The binder covers a mostly helical surface of a STAS domain-containing protein from Gammaproteobacteria, where leucines and valines lie among polar and charged side chains. It is a minibinder of 92 residues. Nothing here comes from measurement: structures and outcomes alike are computed.

Target sequence: MSLLLEREDATLEVVDGNVLTIRGEADFDSAGPLAQAGRHWLADQPENAKVSFDLTGVQIPSSAVLSVLLVWVRSVQRHSLSLQRVALSSALKRLMDITELAPLLPAVETTCVEPMQTPR

Starting binder: QTIAELFREAQKKPRSELREALRRIARAVRRYLEENFEELSEFERELIEFALKRAEKFLREPGDEALEHAKHFGFLLAFAIILVERARREEQ

Predicted structure:
Amino acid sequence: MSLLLEREDATLEVVDGNVLTIRGEADFDSAGPLAQAGRHWLADQPENAKVSFDLTGVQIPSSAVLSVLLVWVRSVQRHSLSLQRVALSSALKRLMDITELAPLLPAVETTCVEPMQTPR
Amino acid sequence: QTIAELFREAQKKPRSELREALRRIARAVRRYLEENFEELSEFERELIEFALKRAEKFLREPGDEALEHAKHFGFLLAFAIILVERARREEQ
Repeated sequence: MSLLLEREDATLEVVDGNVLTIRGEADFDSAGPLAQAGRHWLADQPENAKVSFDLTGVQIPSSAVLSVLLVWVRSVQRHSLSLQRVALSSALKRLMDITELAPLLPAVETTCVEPMQTPR
Repeated sequence: QTIAELFREAQKKPRSELREALRRIARAVRRYLEENFEELSEFERELIEFALKRAEKFLREPGDEALEHAKHFGFLLAFAIILVERARREEQ
């Protein structure tokens, strides 16, 4: 069982049995369905289950994705799950840094895709 | 008037009325934050506080650029709270 939500603009899958993975766009049209599908899956996990989030496939950064993360983090806390990793694209990491939310998440990692070749 | 109702109304407002609609959202969110402080997680508090401070800042500034920023953060706030409240109702 791996596909939780399939839309034209975005998908949500469970990879390796415990990684909630978004691909596509997470805008205000898709964020609600994405948040709910992930929340329902997280609610079905046994206590102390180890889960991770992979948002490296979110192609266009949008603050709406912060609402998805908020719902999923809330669900992890409410169901006593163990959030191990949160993988973000560099664009989403910058958004998380601006909001000062990164220190509140465990093991945040950035997976850089080399589409950006700008010097510092 | 609920934050969901304020959000729906603000989405329909012409630009000339948007600033006041966003001020109403910001006031409602600040009240929500105060009334629900102990029930919100630290993650939720930080997101709401960050976006609220930014929305309030840009609402004090004149101009179309400031209004676009205020809209961005005001809608983020309202949307986030609507999702949280939906989740709380379903947990009952």

Each mutant is made from the best design so far, and every mutation is in the binder.

## Mutant 1: E91R

With E91R, predicted binding weakens. The mutation reverses a charge on helix 4, but neither the start nor the mutant can be placed reliably on the target, so contacts cannot explain why.

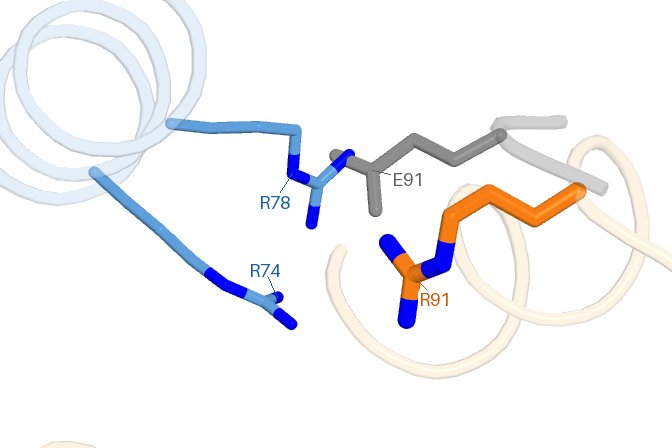
E91R near target R74 and R78, with the old side chain gray, the new one orange and target residues blue. Only one of the repeated predictions is pictured each time, with dashes for its possible hydrogen bonds; a bond that most other predictions lack is treated as absent in the text.

## Mutant 2: F75I

Binding after F75I is predicted to fall. A smaller, branched side chain replaces an aromatic ring on helix 4, and the binder's placement stays uncertain.

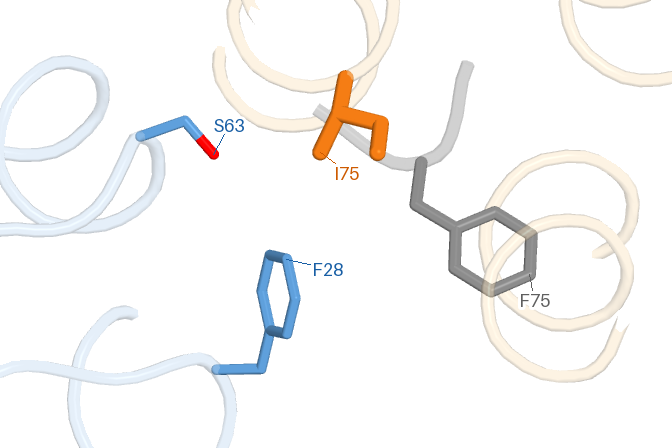
F75I with target F28 and S63.

## Mutant 3: A87Y

A87Y, on helix 4, disfavors modelled binding. Tyrosine needs much more room than alanine, though without a dependable pose, crowding is only a guess.

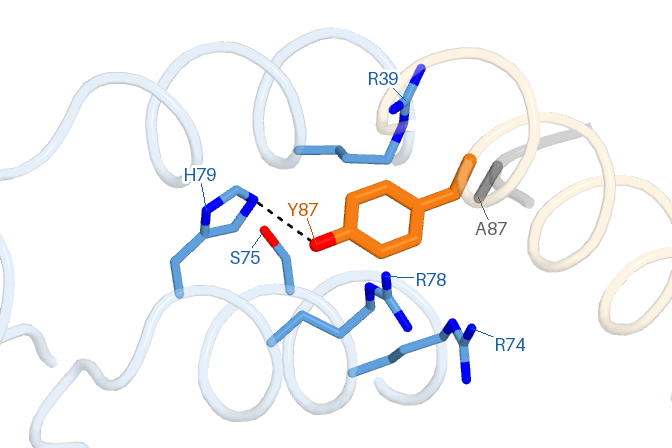
A87Y with target R39, R74 and R78.

## Mutant 4: E90Q

Compared with the start, E90Q is predicted to reduce affinity. It removes a helix 4 charge while keeping the side chain's size; again, there are no reliable contacts to interpret.

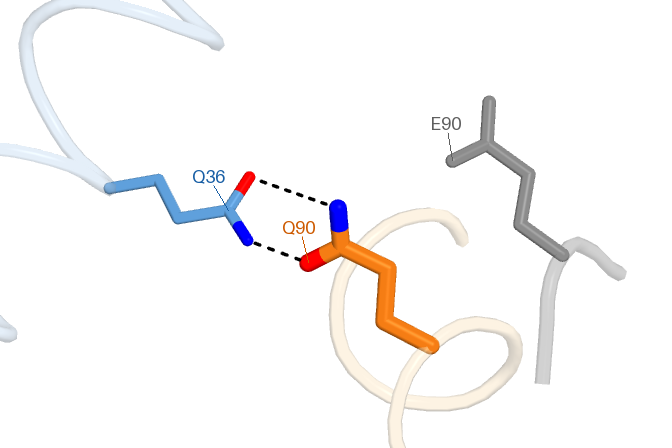
E90Q near target Q36, with the old binder laid onto the new pose.

## Mutant 5: E46W and E91F

When E46W and E91F are applied, binding is expected to weaken. Acids on helices 3 and 4 become aromatics, the pose remains unsettled, and the two effects cannot be separated.

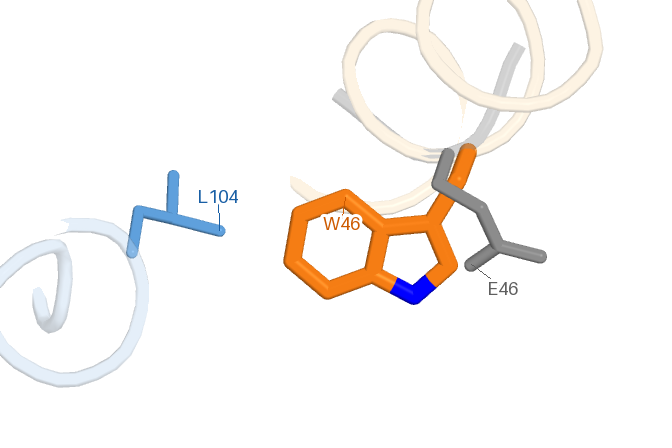
E46W near target L104, with the old binder overlaid on the new pose.

## Mutant 6: H72K

For this binder, H72K hinders predicted binding. A flexible, positive chain replaces a ring on helix 4, with no trustworthy pose to explain the loss. The start remains the best design so far.

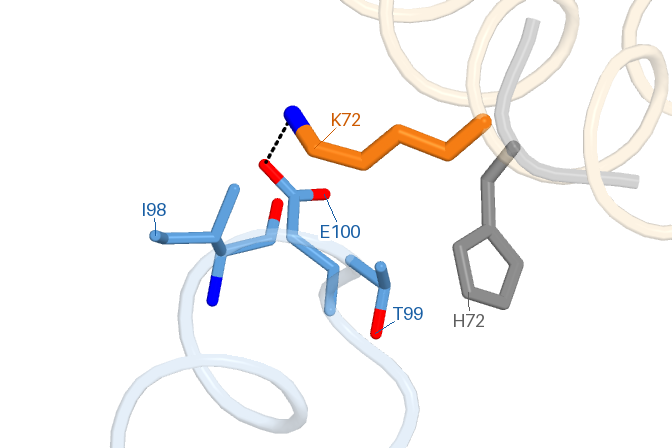
H72K near target I98, T99 and E100, with the old binder superimposed on the new pose.

## Mutant 7: E46Q

With E46Q, predicted binding improves greatly. The binder now has a well-defined pose, although Q46, on helix 3, only grazes target L104. A neutral amide probably costs less than a charge to shield from water beside leucine. Tryptophan also removed that charge, but was bulkier and came with a second mutation. E46Q is carried forward.

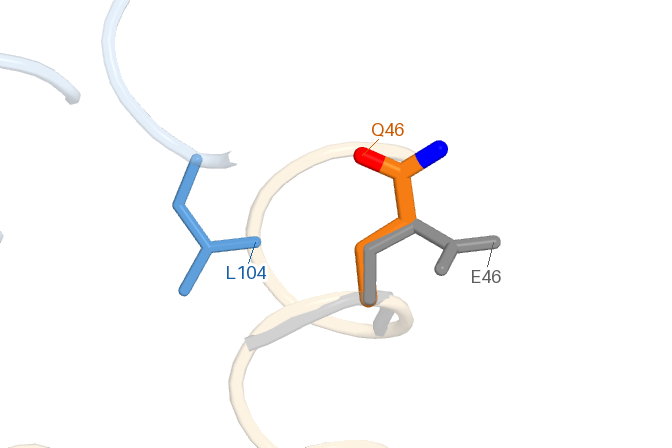
E46Q near target L104, with the old binder laid onto the new pose.

## Mutant 8: L47V

Binding after L47V is computed to decline. On helix 3, leucine rests against target L70, while valine touches both L70 and L104. Binder F43 gains target L105 but loses R74. Valine's shorter reach and poorer fit in helices may outweigh the new contacts, and L47 stays.

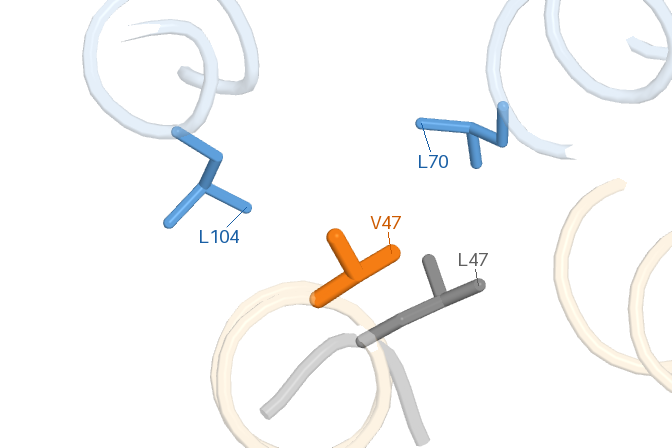
L47V with target L70 and L104.

## Mutant 9: F43L and F50I

F43L and F50I, both on helix 3, strongly disfavor modelled binding. Beforehand, F43 lies against target L70, V73, R74 and Q77, and F50 against target E100 and L101. Afterward, no reliable pose remains. Losing both rings may remove too much packing, though neither mutation is tested alone.

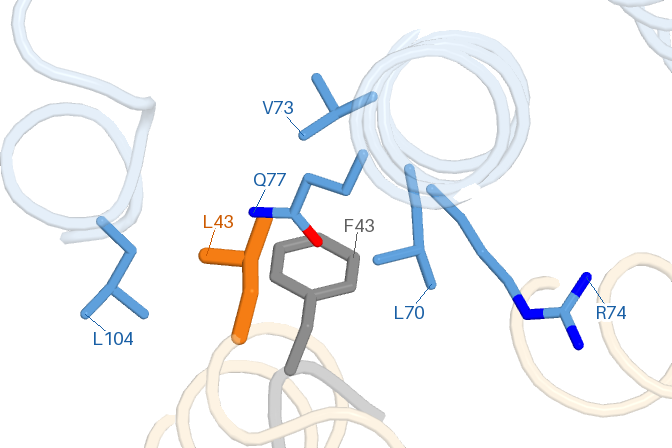
F43L with target L70, V73, R74 and Q77.

## Mutant 10: L47V and H72K

Compared with the best design so far, L47V with H72K is predicted to reduce affinity sharply. V47 again touches target L70 and L104. H72 nestles against target S63, L95 and T99, whereas lysine makes only a backbone hydrogen bond to S63. Since L47V alone costs less, the lost ring packing probably adds to the damage.

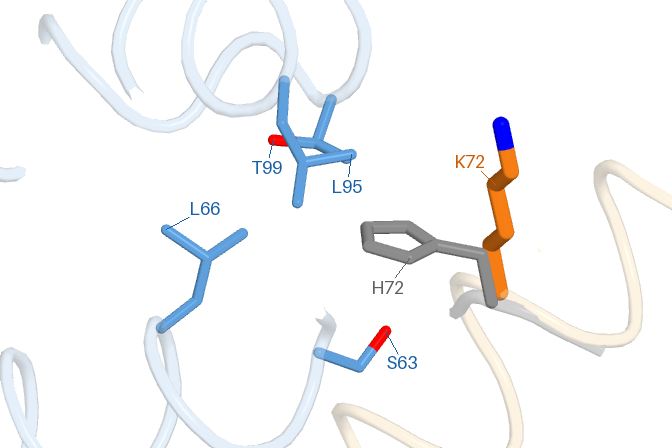
H72K with target S63, L66, L95 and T99.

## Mutant 11: F50I and A80F

When F50I and A80F are applied, binding is expected to strengthen greatly. On helix 4, A80 scarcely reaches target S67 and V71, while F80 presses against L70 and V71. I50 keeps target L101 but lets go of E100, which binder R54 now meets. Binder Q46 settles against target L104 and H72 hydrogen-bonds to target S63, although binder L76 loses its packing on target S67.

The new ring plausibly fills an empty hydrophobic space, but the credit belongs to the pair. Both are carried forward.

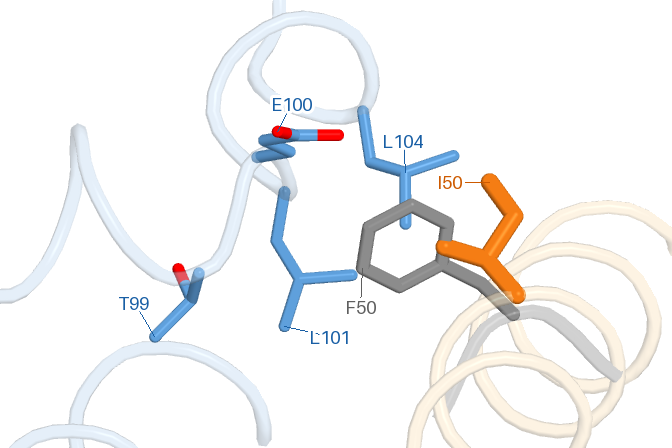
F50I with target T99, E100, L101 and L104.

## Mutant 12: F73T

For this binder, F73T helps predicted binding. On helix 4, phenylalanine leans on target T99, whereas threonine only brushes I98 and T99. The gains lie elsewhere: binder A51, F58 and L83 now meet target L101, I98 and V68, respectively. A smaller side chain may let the helices seat better. T73 is kept.

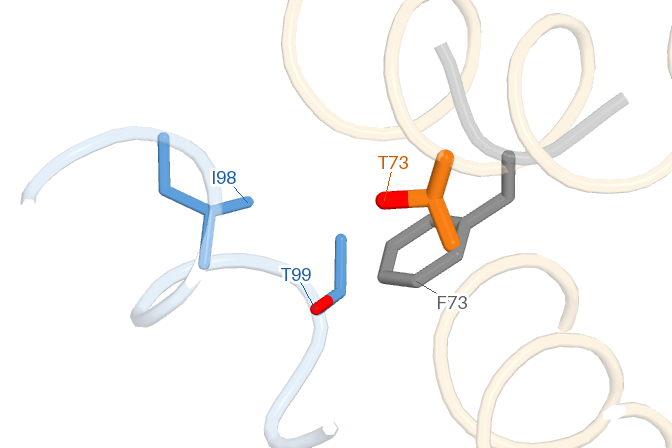
F73T with target I98 and T99.

## Mutant 13: F80W

With F80W, predicted binding holds steady. Tryptophan keeps target L70 and V71, adds S67 and hydrogen-bonds to the L70 backbone, but binder L83 loses target V68. These changes may cancel, and F80 stays.

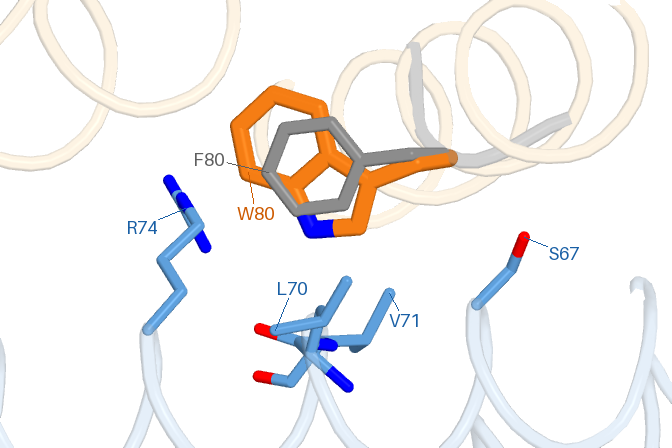
F80W with target S67, L70, V71 and R74.

## Mutant 14: E90I

Binding after E90I is predicted to be about the same. Glutamate hydrogen-bonds to target Q36 and H40 and forms a salt bridge with R39; isoleucine merely skims R39. Those polar bonds may bring little net benefit because water competes for them. E90 stays.

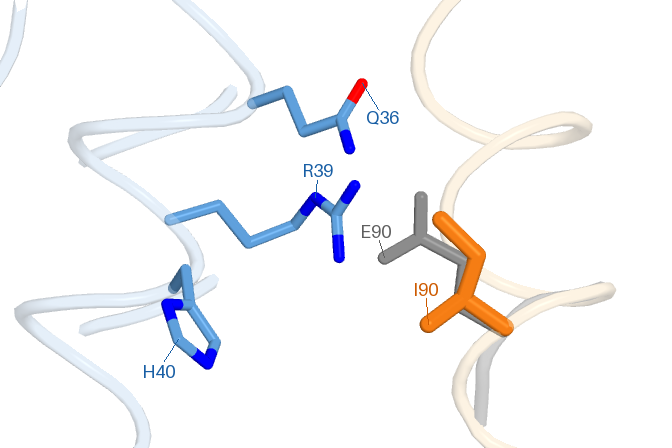
E90I with target Q36, R39 and H40.

## Mutant 15: F79M and R86E

F79M and R86E, on helix 4, are together neutral for modelled binding. Methionine keeps the ring's contacts with target F28, A31 and S67 but loses A64, while binder T73 gains packing on target T99. Position 86 stays peripheral, grazing target G32 and now R39. Most packing survives, which may explain the tie; neither mutation is kept.

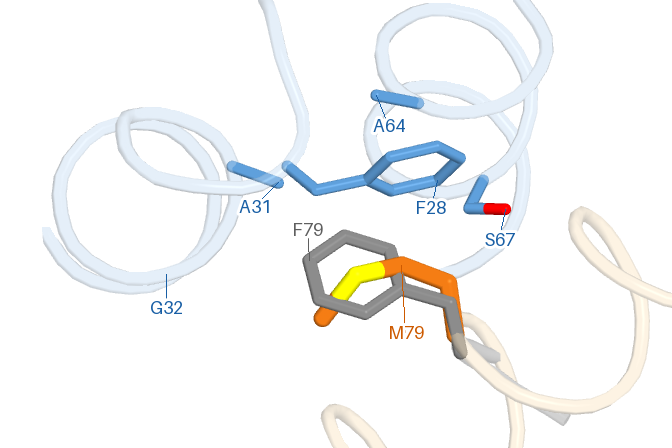
F79M with target F28, A31, A64 and S67.

## Mutant 16: H72F

Compared with the best design so far, H72F is predicted to preserve affinity. Phenylalanine still lies against target S63, L95 and T99, trading I98 for L66. It loses the hydrogen bond to the target's L95 backbone but bonds to S63 through its own backbone. Given lysine's results, a ring seems to be what counts. H72 stays.

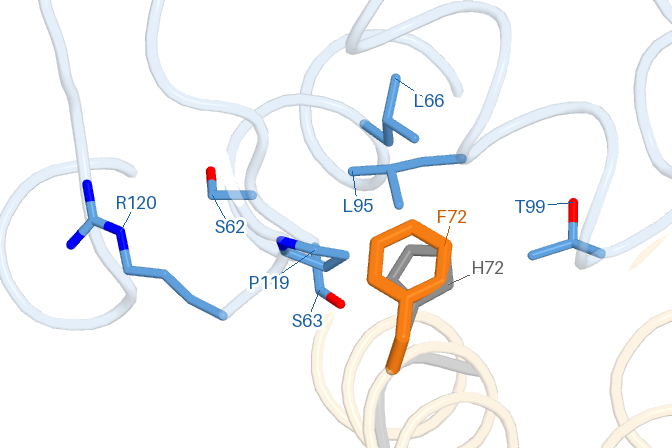
H72F with target S63, L66, L95 and T99.

## Mutant 17: E91D

When E91D is applied, binding is expected to change little. Glutamate forms salt bridges with target R74 and R78, while the shorter aspartate reaches only R78, and binder L83 loses target V68. One bridge may suffice. E91 stays.

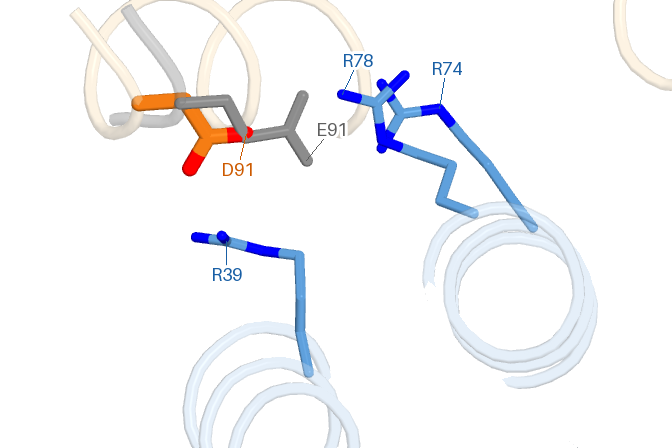
E91D with target R39, R74 and R78.

## Mutant 18: L83T and E91W

For this binder, L83T with E91W hinders predicted binding. On helix 4, L83 spans target A35, S67, V68 and V71, but threonine retains only V71. W91 gives up both salt bridges and finds no lasting partner. Neighboring contacts shift as well, and either mutation could account for the decline.

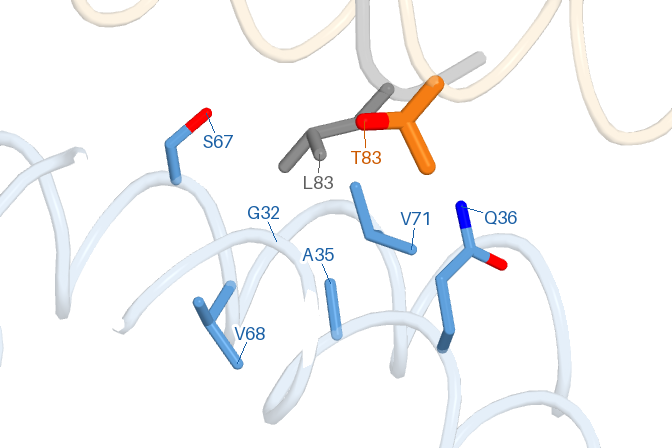
L83T with target A35, S67, V68 and V71.

## What the target wants

The best design overall is mutant 12, which carries E46Q, F50I, F73T and A80F and is predicted to bind far better than the start.

Final binder: QTIAELFREAQKKPRSELREALRRIARAVRRYLEENFEELSEFERQLIEIALKRAEKFLREPGDEALEHAKHTGFLLAFFIILVERARREEQ

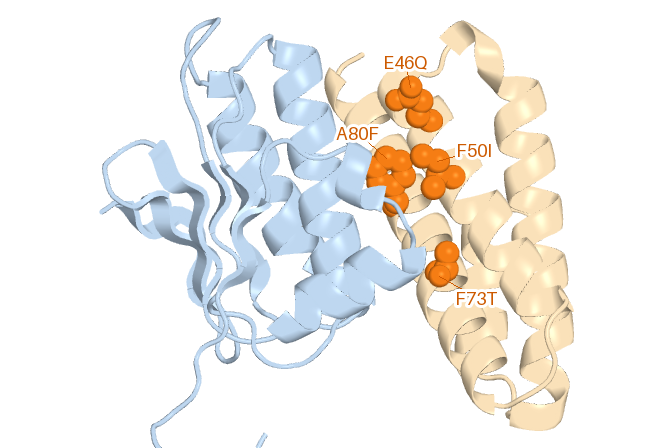
The whole final complex, with the target pale blue, the binder pale orange and side chains that differ from the start as orange spheres.

The predictions favor a hydrophobic face built from binder helices 3 and 4. On helix 3, F43, L47 and I50 cover target L70, V73, L101 and L104, with neutral glutamine preferred to glutamate at binder position 46. On helix 4, they favor a ring at 72, a small residue such as threonine at 73, and a large aromatic at 80 against target L70 and V71. Sizable nonpolar side chains at binder positions 75, 79 and 83 extend this face to target F28 and V68.

At the rim, binder E44 and E91 pair with target arginines, and binder R54 with target E100. The rim appears more forgiving, accepting isoleucine at binder position 90 or aspartate at 91, although every mutant lacking an acid at 91 fares worse. Within the binder, the predictions argue against lysine at 72, valine at 47, isoleucine at 75, tyrosine at 87, and shrinking 43 and 50 together.